# Mutational analysis of a minibinder against kynurenine formamidase

The target was a Bacillota kynurenine formamidase, an enzyme of tryptophan breakdown. Its binding site combined a helical surface with neighbouring loops, mixing hydrophobic and charged side chains. All structures and binding effects described here were computed, not measured.

Target sequence: MEIIDLTYTIDKDIPVWPGTPKPRLGSLCSYGKDGFRETALELTSHMGTHMDAPAHLFAKGKTLEQFPAAHFIGKAVVIDCTGIKEGEYITCKYIEPVRELADAADFLLFRTGWEKFWGQEEYMRRSPGLEVDTAKYIARAGKKGVGIDTMSIDAAEARELPAHKVLLGTNQMVIIENLCRLKELGSGLSDLIALPLKYEYADGAPVRAMAYI

Starting 69-residue minibinder: GLARFYRDADEKLRSMIAAGSSSDEKVAYAVNLYFDPGVTLSMQLALLEVINDNLTDEEISMFYKNLAP

Structure prediction before any mutation:
């Protein structure tokens, strides 16, 4: 059994949306004063490698703590989208080569290759995302969720968050953003574990995402 | 426009609920509206908010099964 950690470290320099504060990792207790170290964490619910709940966009949508823990575990397959260019949309053509595995999976993980830009301005510029018809196909299939190695499941050029709305509108799906190391999962089914922080009324949360093969 | 579309759909579904309409009737209304030739993508996205606000999880699932191409 090999475990692949699909999670970025939260540090002061992670990409955040304009107007969103960076994480703060402040000293609450120190060895000299208190005899132990403790960090005060100031995070937002959609920072770093994180999960979106339906409540992110739907006022009556489920929050993360309302899902059973089993929802965050399942079979996953990587959809290789690395031929995609800036400003392009992920269409169902990228799913076709692995369709049988995609049909069997609980999660579809979209690998765009944008991981190479993590920590750089390019990471958020013209990033690809799902075409709305691809999102509809996935939503009809009843998946537990999707994941992607970009800042957003919607392309940077998209208006009105159509992929988010289609997927989260099911009130049964989660979205995992800012994944890394998807190349290392290969082309077969993996066992994904992506556990969000459990807090009240969660519209989203940082996750520790991992897979074993 | 879009705001009127949202309001009209929301009011219609709420009126159907108050009248005791079946799940099949409410879902059929939403599906027919979604595929109406005069409905734009923005209106379709607004309808998703309306159905999430008014329909049960089972009814939402029924709606999504009818989003075949």
């Amino acid at each position: 059994m090999e475990i692949i950690d699909l999670t970025y470290t939260i540090d002061k320099d992670i990409p955040v949306w304009p107007g969103t504060p960076k994480p703060r990792l402040g000293s609450l207790c120190s060895y000299g004063k208190d005899g132990f170290r403790e960090t005060a964490l100031e995070l937002t619910s959609h920072m770093g490698t994180h999960m979106d709940a339906p409540a992110h966009l739907f006022a009556k949508g489920k929050t993360l703590e309302q899902f059973p823990a089993a929802h965050f575990i399942g079979k996953a397959v990587v959809i290789d989208c690395t031929g995609i260019k800036e400003g392009e949309y992920i269409t169902c053509k990228y799913i076709e080569p692995v369709r049988e595995l995609a049909d069997a999976a609980d999660f579809l993980l979209f690998r765009t290759g944008w991981e190479k830009f993590w920590g750089q301005e390019e990471y958020m510029r013209r990033s690809p995302g799902l075409e709305v018809d691809t999102a509809k196909y996935i939503a009809r299939a009843g998946k537990k969720g999707v994941g992607i190695d970009t800042m957003s499941i919607d392309a940077a050029e998209a208006r009105e968050l159509p992929a988010h709305k289609v997927l989260l509108g099911t009130n049964q799906m989660v979205i995992i953003e800012n994944l890394c190391r998807l190349k290392e999962l290969g082309s077969g089914l993996s066992d994904l574990i992506a556990l969000p922080l459990k807090y009240e009324y969660a519209d989203g949360a940082p996750v520790r995402a991992m897979a074993y093969i | 426009g879009l705001a009127r579309f949202y309001r009209d759909a929301d009011e219609k579904l709420r009126s159907m609920i108050a009248a005791g309409s079946s799940s099949d009737e409410k879902v059929a209304y939403a599906v027919n509206l979604y595929f109406d030739p005069g409905v734009t993508l923005s209106m379709q996205l607004a309808l998703l908010e309306v159905i999430n606000d008014n329909l049960t999880d089972e009814e939402i699932s029924m709606f999504y099964k009818n989003l075949a191409p």

The binder engaged the site mainly through helices 3 and 4. Each variant was built on, and compared with, the best design so far, termed the baseline.

## 1. Y64V/L67E/A68Y

Binder Tyr64, in helix 4, packed against target Ala139, Val166, Gly169 and Thr170 and hydrogen-bonded to the Val166 backbone. In the binder's terminal loop, Leu67 made no stable contact and Ala68 touched target Arg140. This variant's affinity was estimated to be far below the baseline's. No reliable binding geometry emerged. Valine may have been too short to replace the ring, although the mutations were not separated.

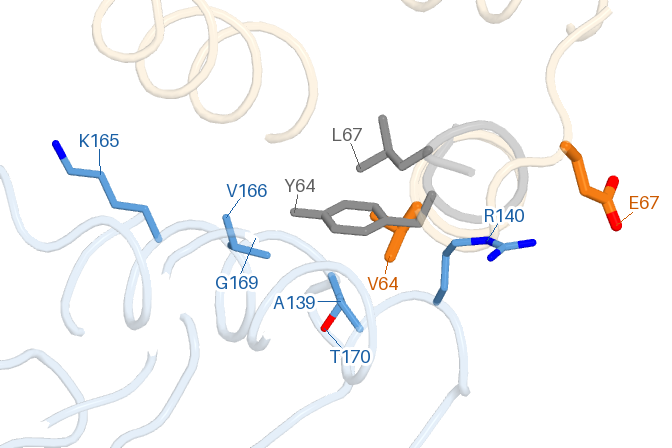
Y64V and L67E superimposed on the earlier pose near target Ala139, Arg140 and Val166, with old side chains gray, new ones orange and target residues blue. Only one of the repeated predictions is pictured each time, with dashes for its possible hydrogen bonds; a bond that most other predictions lack is treated as absent in the text.

## 2. Y64F/A68S

These mutations removed the hydroxyl of binder Tyr64 and added one at Ala68, beside target Arg140. The binder was predicted to bind less tightly. Phe64 retained most of the packing but lost contact with target Val166, including the hydrogen bond, while Ser68 only grazed Arg140. The missing tyrosine hydroxyl was a plausible cause, uncompensated by a new hydrogen bond from binder Gln44 to target Lys136.

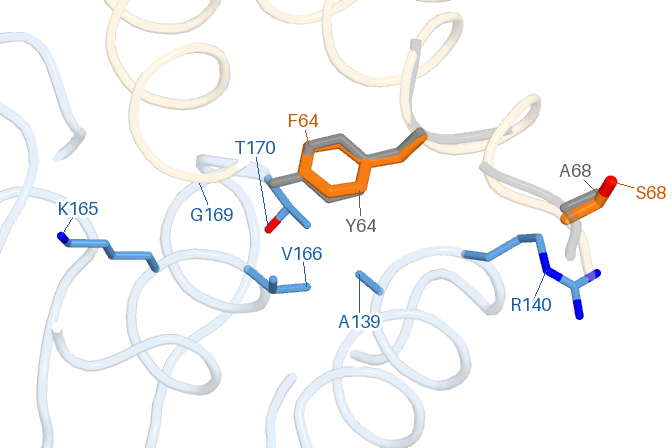
Y64F and A68S near target Ala139, Arg140, Val166 and Thr170.

## 3. L67Y

Binder Leu67, in the terminal loop, had no persistent target partner. With tyrosine there, predicted recognition improved, and the variant became the baseline. Tyr67 packed against target Lys136 and Arg140, its backbone hydrogen-bonded to Arg140, and binder Pro69 also settled against that arginine. The broad ring probably suited the long aliphatic stems of these basic residues.

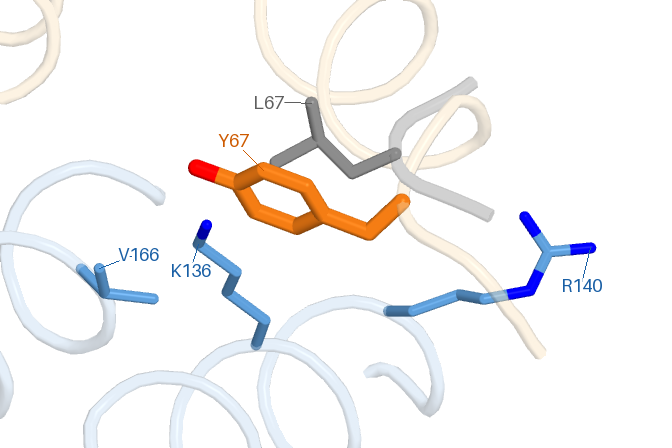
L67Y with target Lys136, Arg140 and Val166.

## 4. D53T/N66D

Binder Asp53 (helix 3) and Asn66 (helix 4) lightly touched target Lys60 and Arg140, respectively. Estimated affinity fell far below that of the baseline. Thr53 remained marginal, Asp66 made no lasting contact, and binder Pro69 lost its packing on Arg140. These modest changes did not readily explain so large a decline.

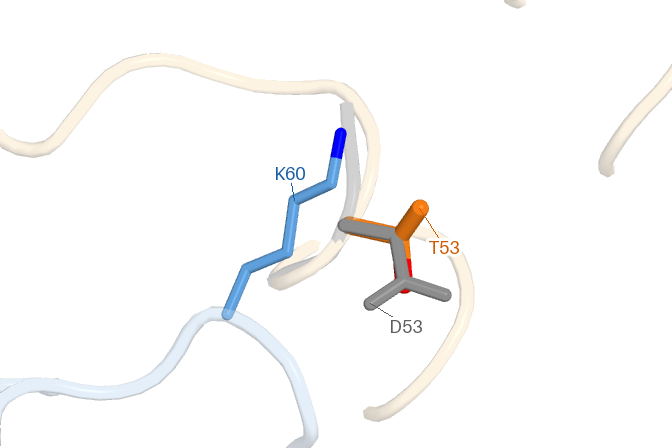
D53T beside target Lys60.

## 5. P69L

The binder's last residue, Pro69, rested against target Arg140. With leucine, the binder was expected to bind about as tightly, and the baseline was kept. Leu69 packed on the same arginine, apparently exchanging one nonpolar contact for an equivalent one.

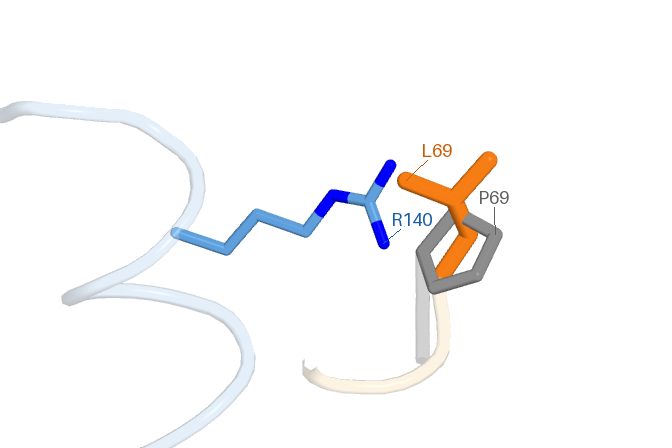
P69L beside target Arg140.

## 6. F35D/Q44E

Binder Phe35 (helix 2) had no stable target contact, and Gln44 (helix 3) only brushed target Lys136. Modelled recognition was better, and both mutations were carried forward. Glu44 formed a salt bridge with Lys136, while binder Tyr34 gained packing on that lysine and Tyr67 a hydrogen bond to its backbone. Charge pairing was the likeliest explanation, although Asp35, which made no steady contact, could have contributed indirectly.

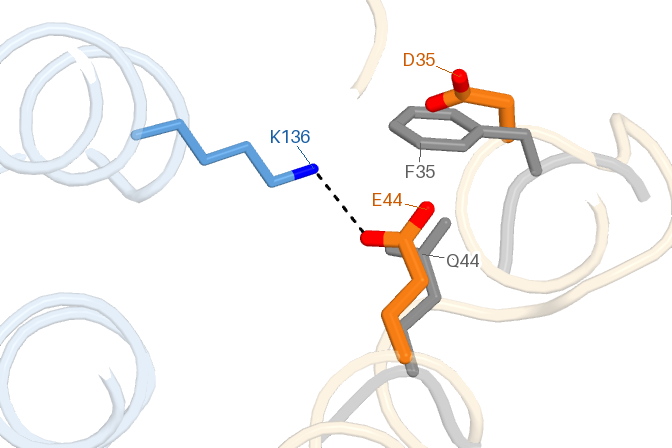
Q44E and F35D with target Lys136.

## 7. D57E/Y64W/Y67L

Binder Asp57, in helix 4, formed a salt bridge with target Lys62 and a hydrogen bond with Asn171. Binder Tyr64 bonded to the target backbone at Val166 and Thr170, and Tyr67 engaged target Lys136 and Arg140. The variant's affinity was estimated to be much lower than the baseline's.

Glu57 kept the salt bridge but bonded to target Gln172 instead of Asn171. Trp64 kept the packing but bonded to the target Gly169 backbone instead, and Leu67 scarcely reached Arg140. Binder Tyr34, Ser42 and Leu48 also lost contacts. Reversing the favorable L67Y mutation probably contributed, and the larger side chains may have displaced the binder.

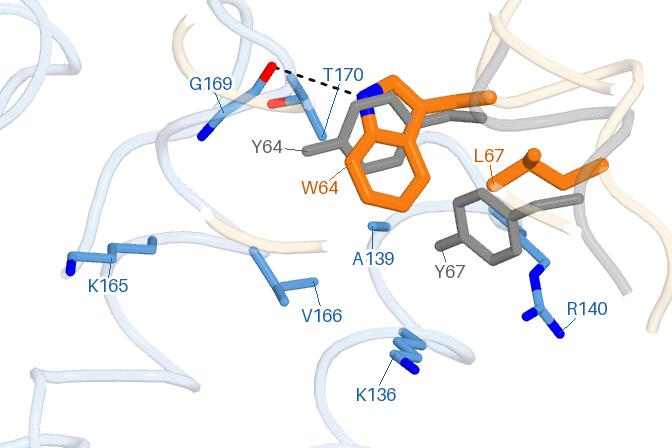
Y64W and Y67L among target Lys136, Arg140, Val166, Gly169 and Thr170.

## 8. S42G

Binder Ser42, in helix 3, hydrogen-bonded to target Glu160. With S42G, the binder was predicted to bind less tightly. That bond disappeared, as did the packing of binder Leu48 on target Lys165 and the bond from binder Tyr64 to target Thr170. Glycine lacks a hydroxyl and favors helices poorly, and either property could have loosened the interface.

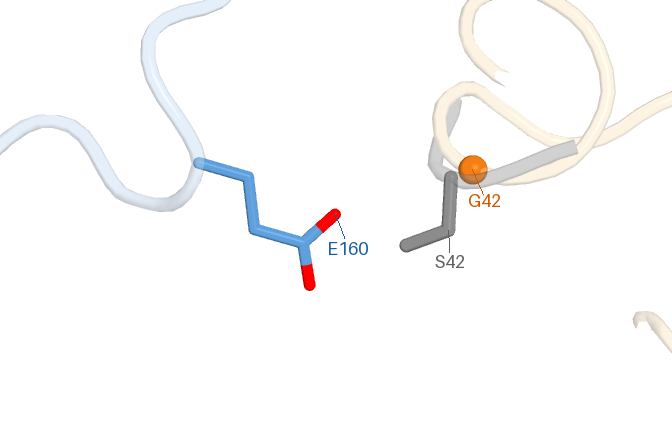
S42G opposite target Glu160.

## 9. M43E/A46K/D57N

Binder Met43 and Ala46, in helix 3, had no steady contacts, whereas Asp57 paired with target Lys62 and Asn171. Predicted recognition was essentially intact, and the baseline was unchanged. Glu43 and Lys46 did not engage the target, and Asn57 kept the Asn171 hydrogen bond but lost the salt bridge. The charge at position 57 thus seemed dispensable, unless the other mutations offset its loss.

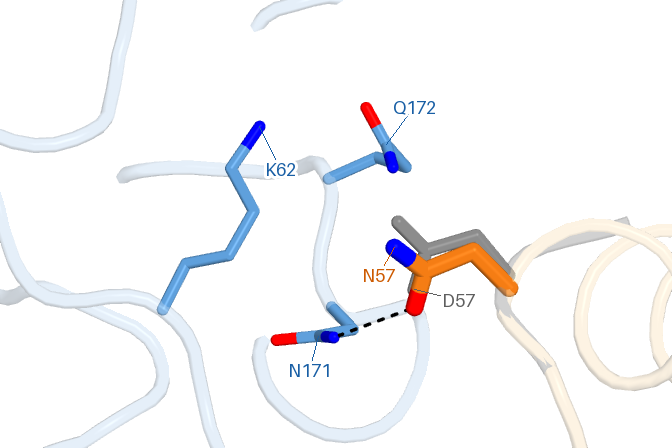
D57N with target Lys62, Asn171 and Gln172.

## 10. D57N/Y67K/P69Q

D57N was combined with mutations of binder Tyr67, which lay against target Lys136, and Pro69, now only lightly touching target Arg140. Affinity was estimated to be far lower than the baseline's. Asn57 again retained its hydrogen bond, but Lys67 made only glancing contact with Arg140 and Gln69 had no stable partner. Backbone-mediated bonds from binder Tyr64 and Lys65 were also lost. Since variant 9 tolerated D57N, the loop mutations were the likelier cause, particularly an aromatic ring giving way to a positive charge beside basic target residues.

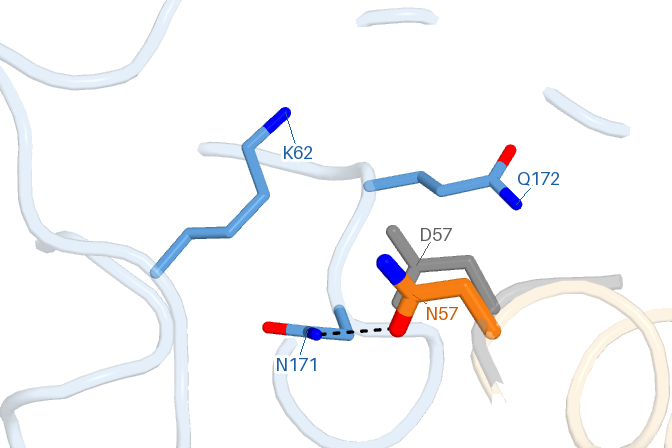
D57N near target Lys62, Asn171 and Gln172.

## 11. Y6K/A68S/P69L

Binder Tyr6, in helix 1, had no regular target contact, while Ala68 and Pro69 skimmed target Arg140. With these mutations, the binder was predicted to bind more tightly, and it became the baseline. Leu69 packed against target Lys136, Tyr137 and Arg140, and the binder's Tyr64 backbone gained a bond to Arg140. Lys6 made no steady contact and Ser68 remained peripheral. The broader leucine contact probably helped, but P69L alone had been neutral in variant 5, so any benefit seemed to depend on the other mutations present.

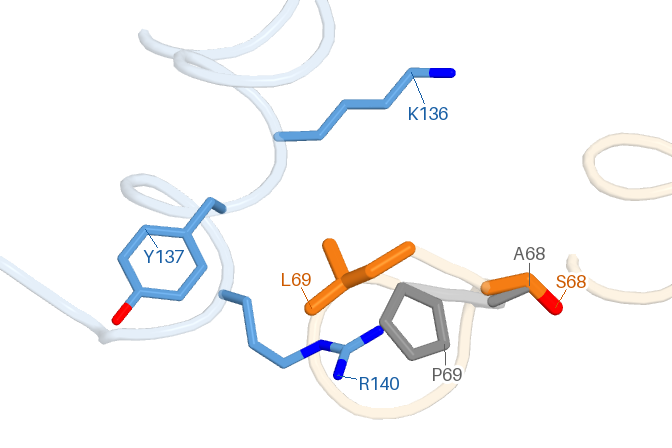
P69L and A68S with target Lys136, Tyr137 and Arg140.

## 12. K65I

Binder Lys65, in helix 4, made slight contact with target Arg140. In the K65I variant, modelled recognition was poorer. The Ile65 backbone nevertheless hydrogen-bonded to Arg140, so the contacts did not explain the result.

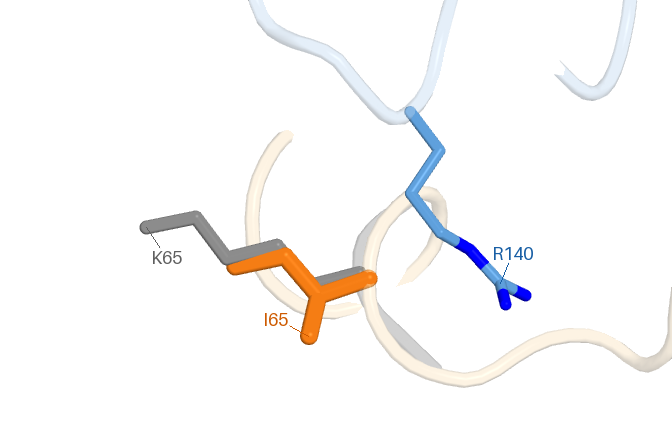
K65I beside target Arg140.

## 13. L69R

Binder Leu69 lay across target Lys136, Tyr137 and Arg140. The arginine variant's affinity was estimated to be lower than the baseline's. Arg69 only grazed target Asp133 and Lys136. Binder Leu41 lost its packing on target Val132 and Tyr67 its bond to Lys136, although binder Asn52 gained a bond to the target Gly169 backbone. A positive side chain was probably ill suited to this already basic patch.

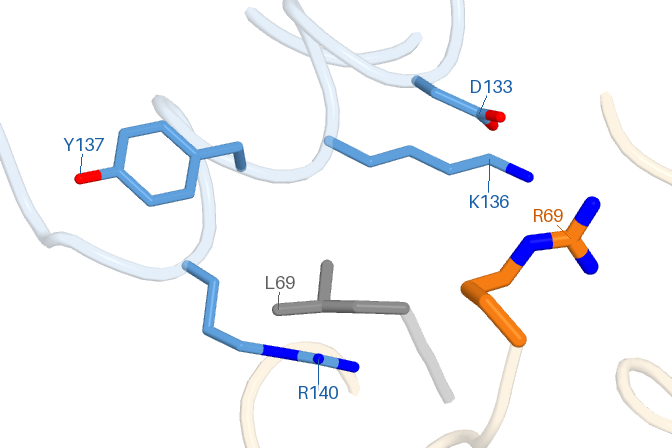
L69R near target Asp133, Lys136, Tyr137 and Arg140.

## 14. L41K

Binder Leu41, in helix 3, packed against target Val132. With L41K, the binder was expected to bind less tightly. Lys41 hardly touched the valine, suggesting that a flexible, charged side chain could not reproduce this hydrophobic contact.

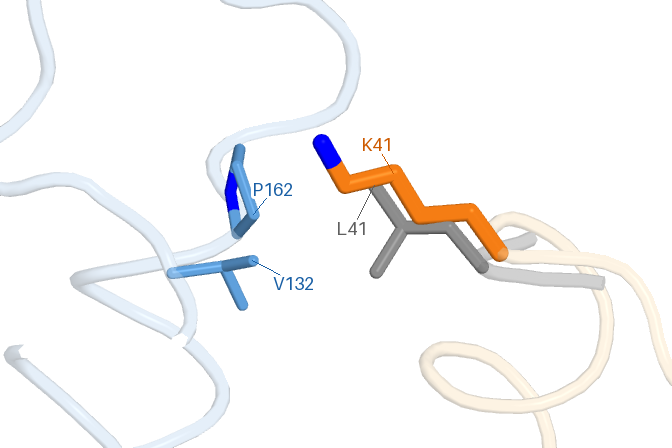
L41K near target Val132 and Pro162.

## 15. I60Y/N66D

In helix 4, binder Ile60 packed on target Thr170 and Asn66 brushed target Arg140. Predicted recognition was much poorer, and the complex could not be modelled with confidence. Tyrosine may have been too bulky for position 60, but N66D had also accompanied the large decline in variant 4, leaving either mutation a possible cause.

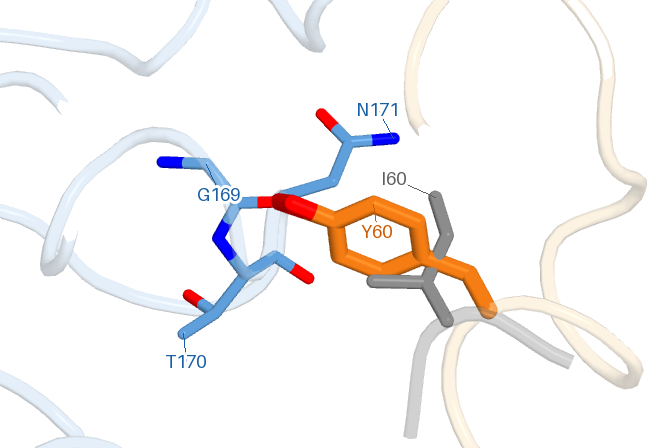
I60Y with target Gly169, Thr170 and Asn171.

## 16. L45Y/E49D

In helix 3, binder Leu45 packed against target Pro162 and Lys165, and Glu49 lightly touched target Phe58. Affinity was estimated to be far below the baseline's. Tyr45 extended its packing to target Glu160 and Asp49 formed a salt bridge with Lys165, but binder Leu41 lost target Val132. The larger ring may have shifted the helix, although neither mutation was tested alone. Additional contacts evidently did not guarantee a better prediction.

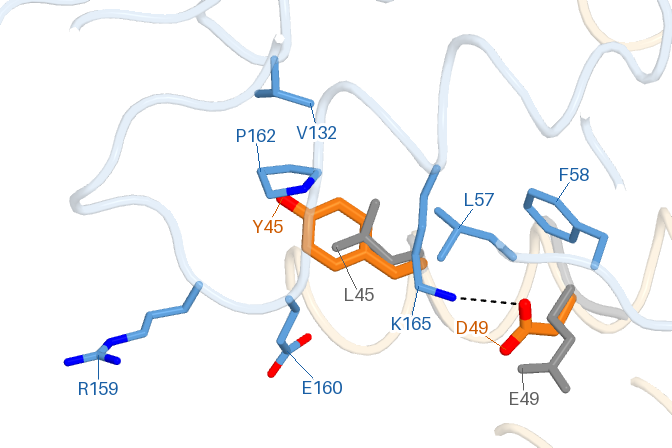
L45Y and E49D near target Phe58, Val132, Glu160, Pro162 and Lys165.

## Final design and site preferences

The best design was variant 11, which carried Y6K/F35D/Q44E/L67Y/A68S/P69L. Its interface was modelled with confidence, and its predicted binding far surpassed that of the starting design.

Final sequence: GLARFKRDADEKLRSMIAAGSSSDEKVAYAVNLYDDPGVTLSMELALLEVINDNLTDEEISMFYKNYSL

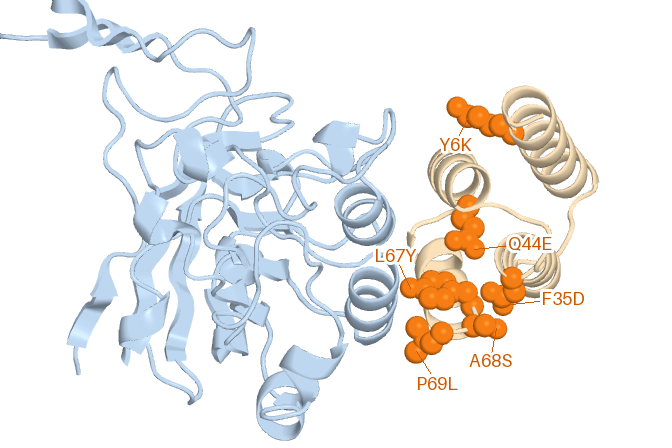
The final complex, with the target pale blue, the binder pale orange and side chains differing from the start as orange spheres.

Around target Lys136, Tyr137 and Arg140, the predictions favored aromatic or aliphatic packing with a nearby acid: binder Tyr34, Tyr67, Leu69 and Glu44. Tyrosine at binder position 64 appeared best suited to covering target Ala139, Val166, Gly169 and Thr170 while bonding to the backbone.

Along binder helix 3, they favored Leu41 against target Val132 and the Ser42 hydroxyl against target Glu160. Binder Leu45, Leu48 and Ile60 supplied further hydrophobic packing, though none was varied alone. Binder position 57 appeared to accept aspartate or asparagine as a hydrogen-bonding partner for target Asn171.

The predictions disfavored positive charge at binder positions 41 and 69, and probably 67, as well as glycine at 42 and isoleucine at 65. Tyrosine at 45 or 60, aspartate at 66 and replacements of Tyr64 also warranted caution, although these were seen only in combination with other mutations.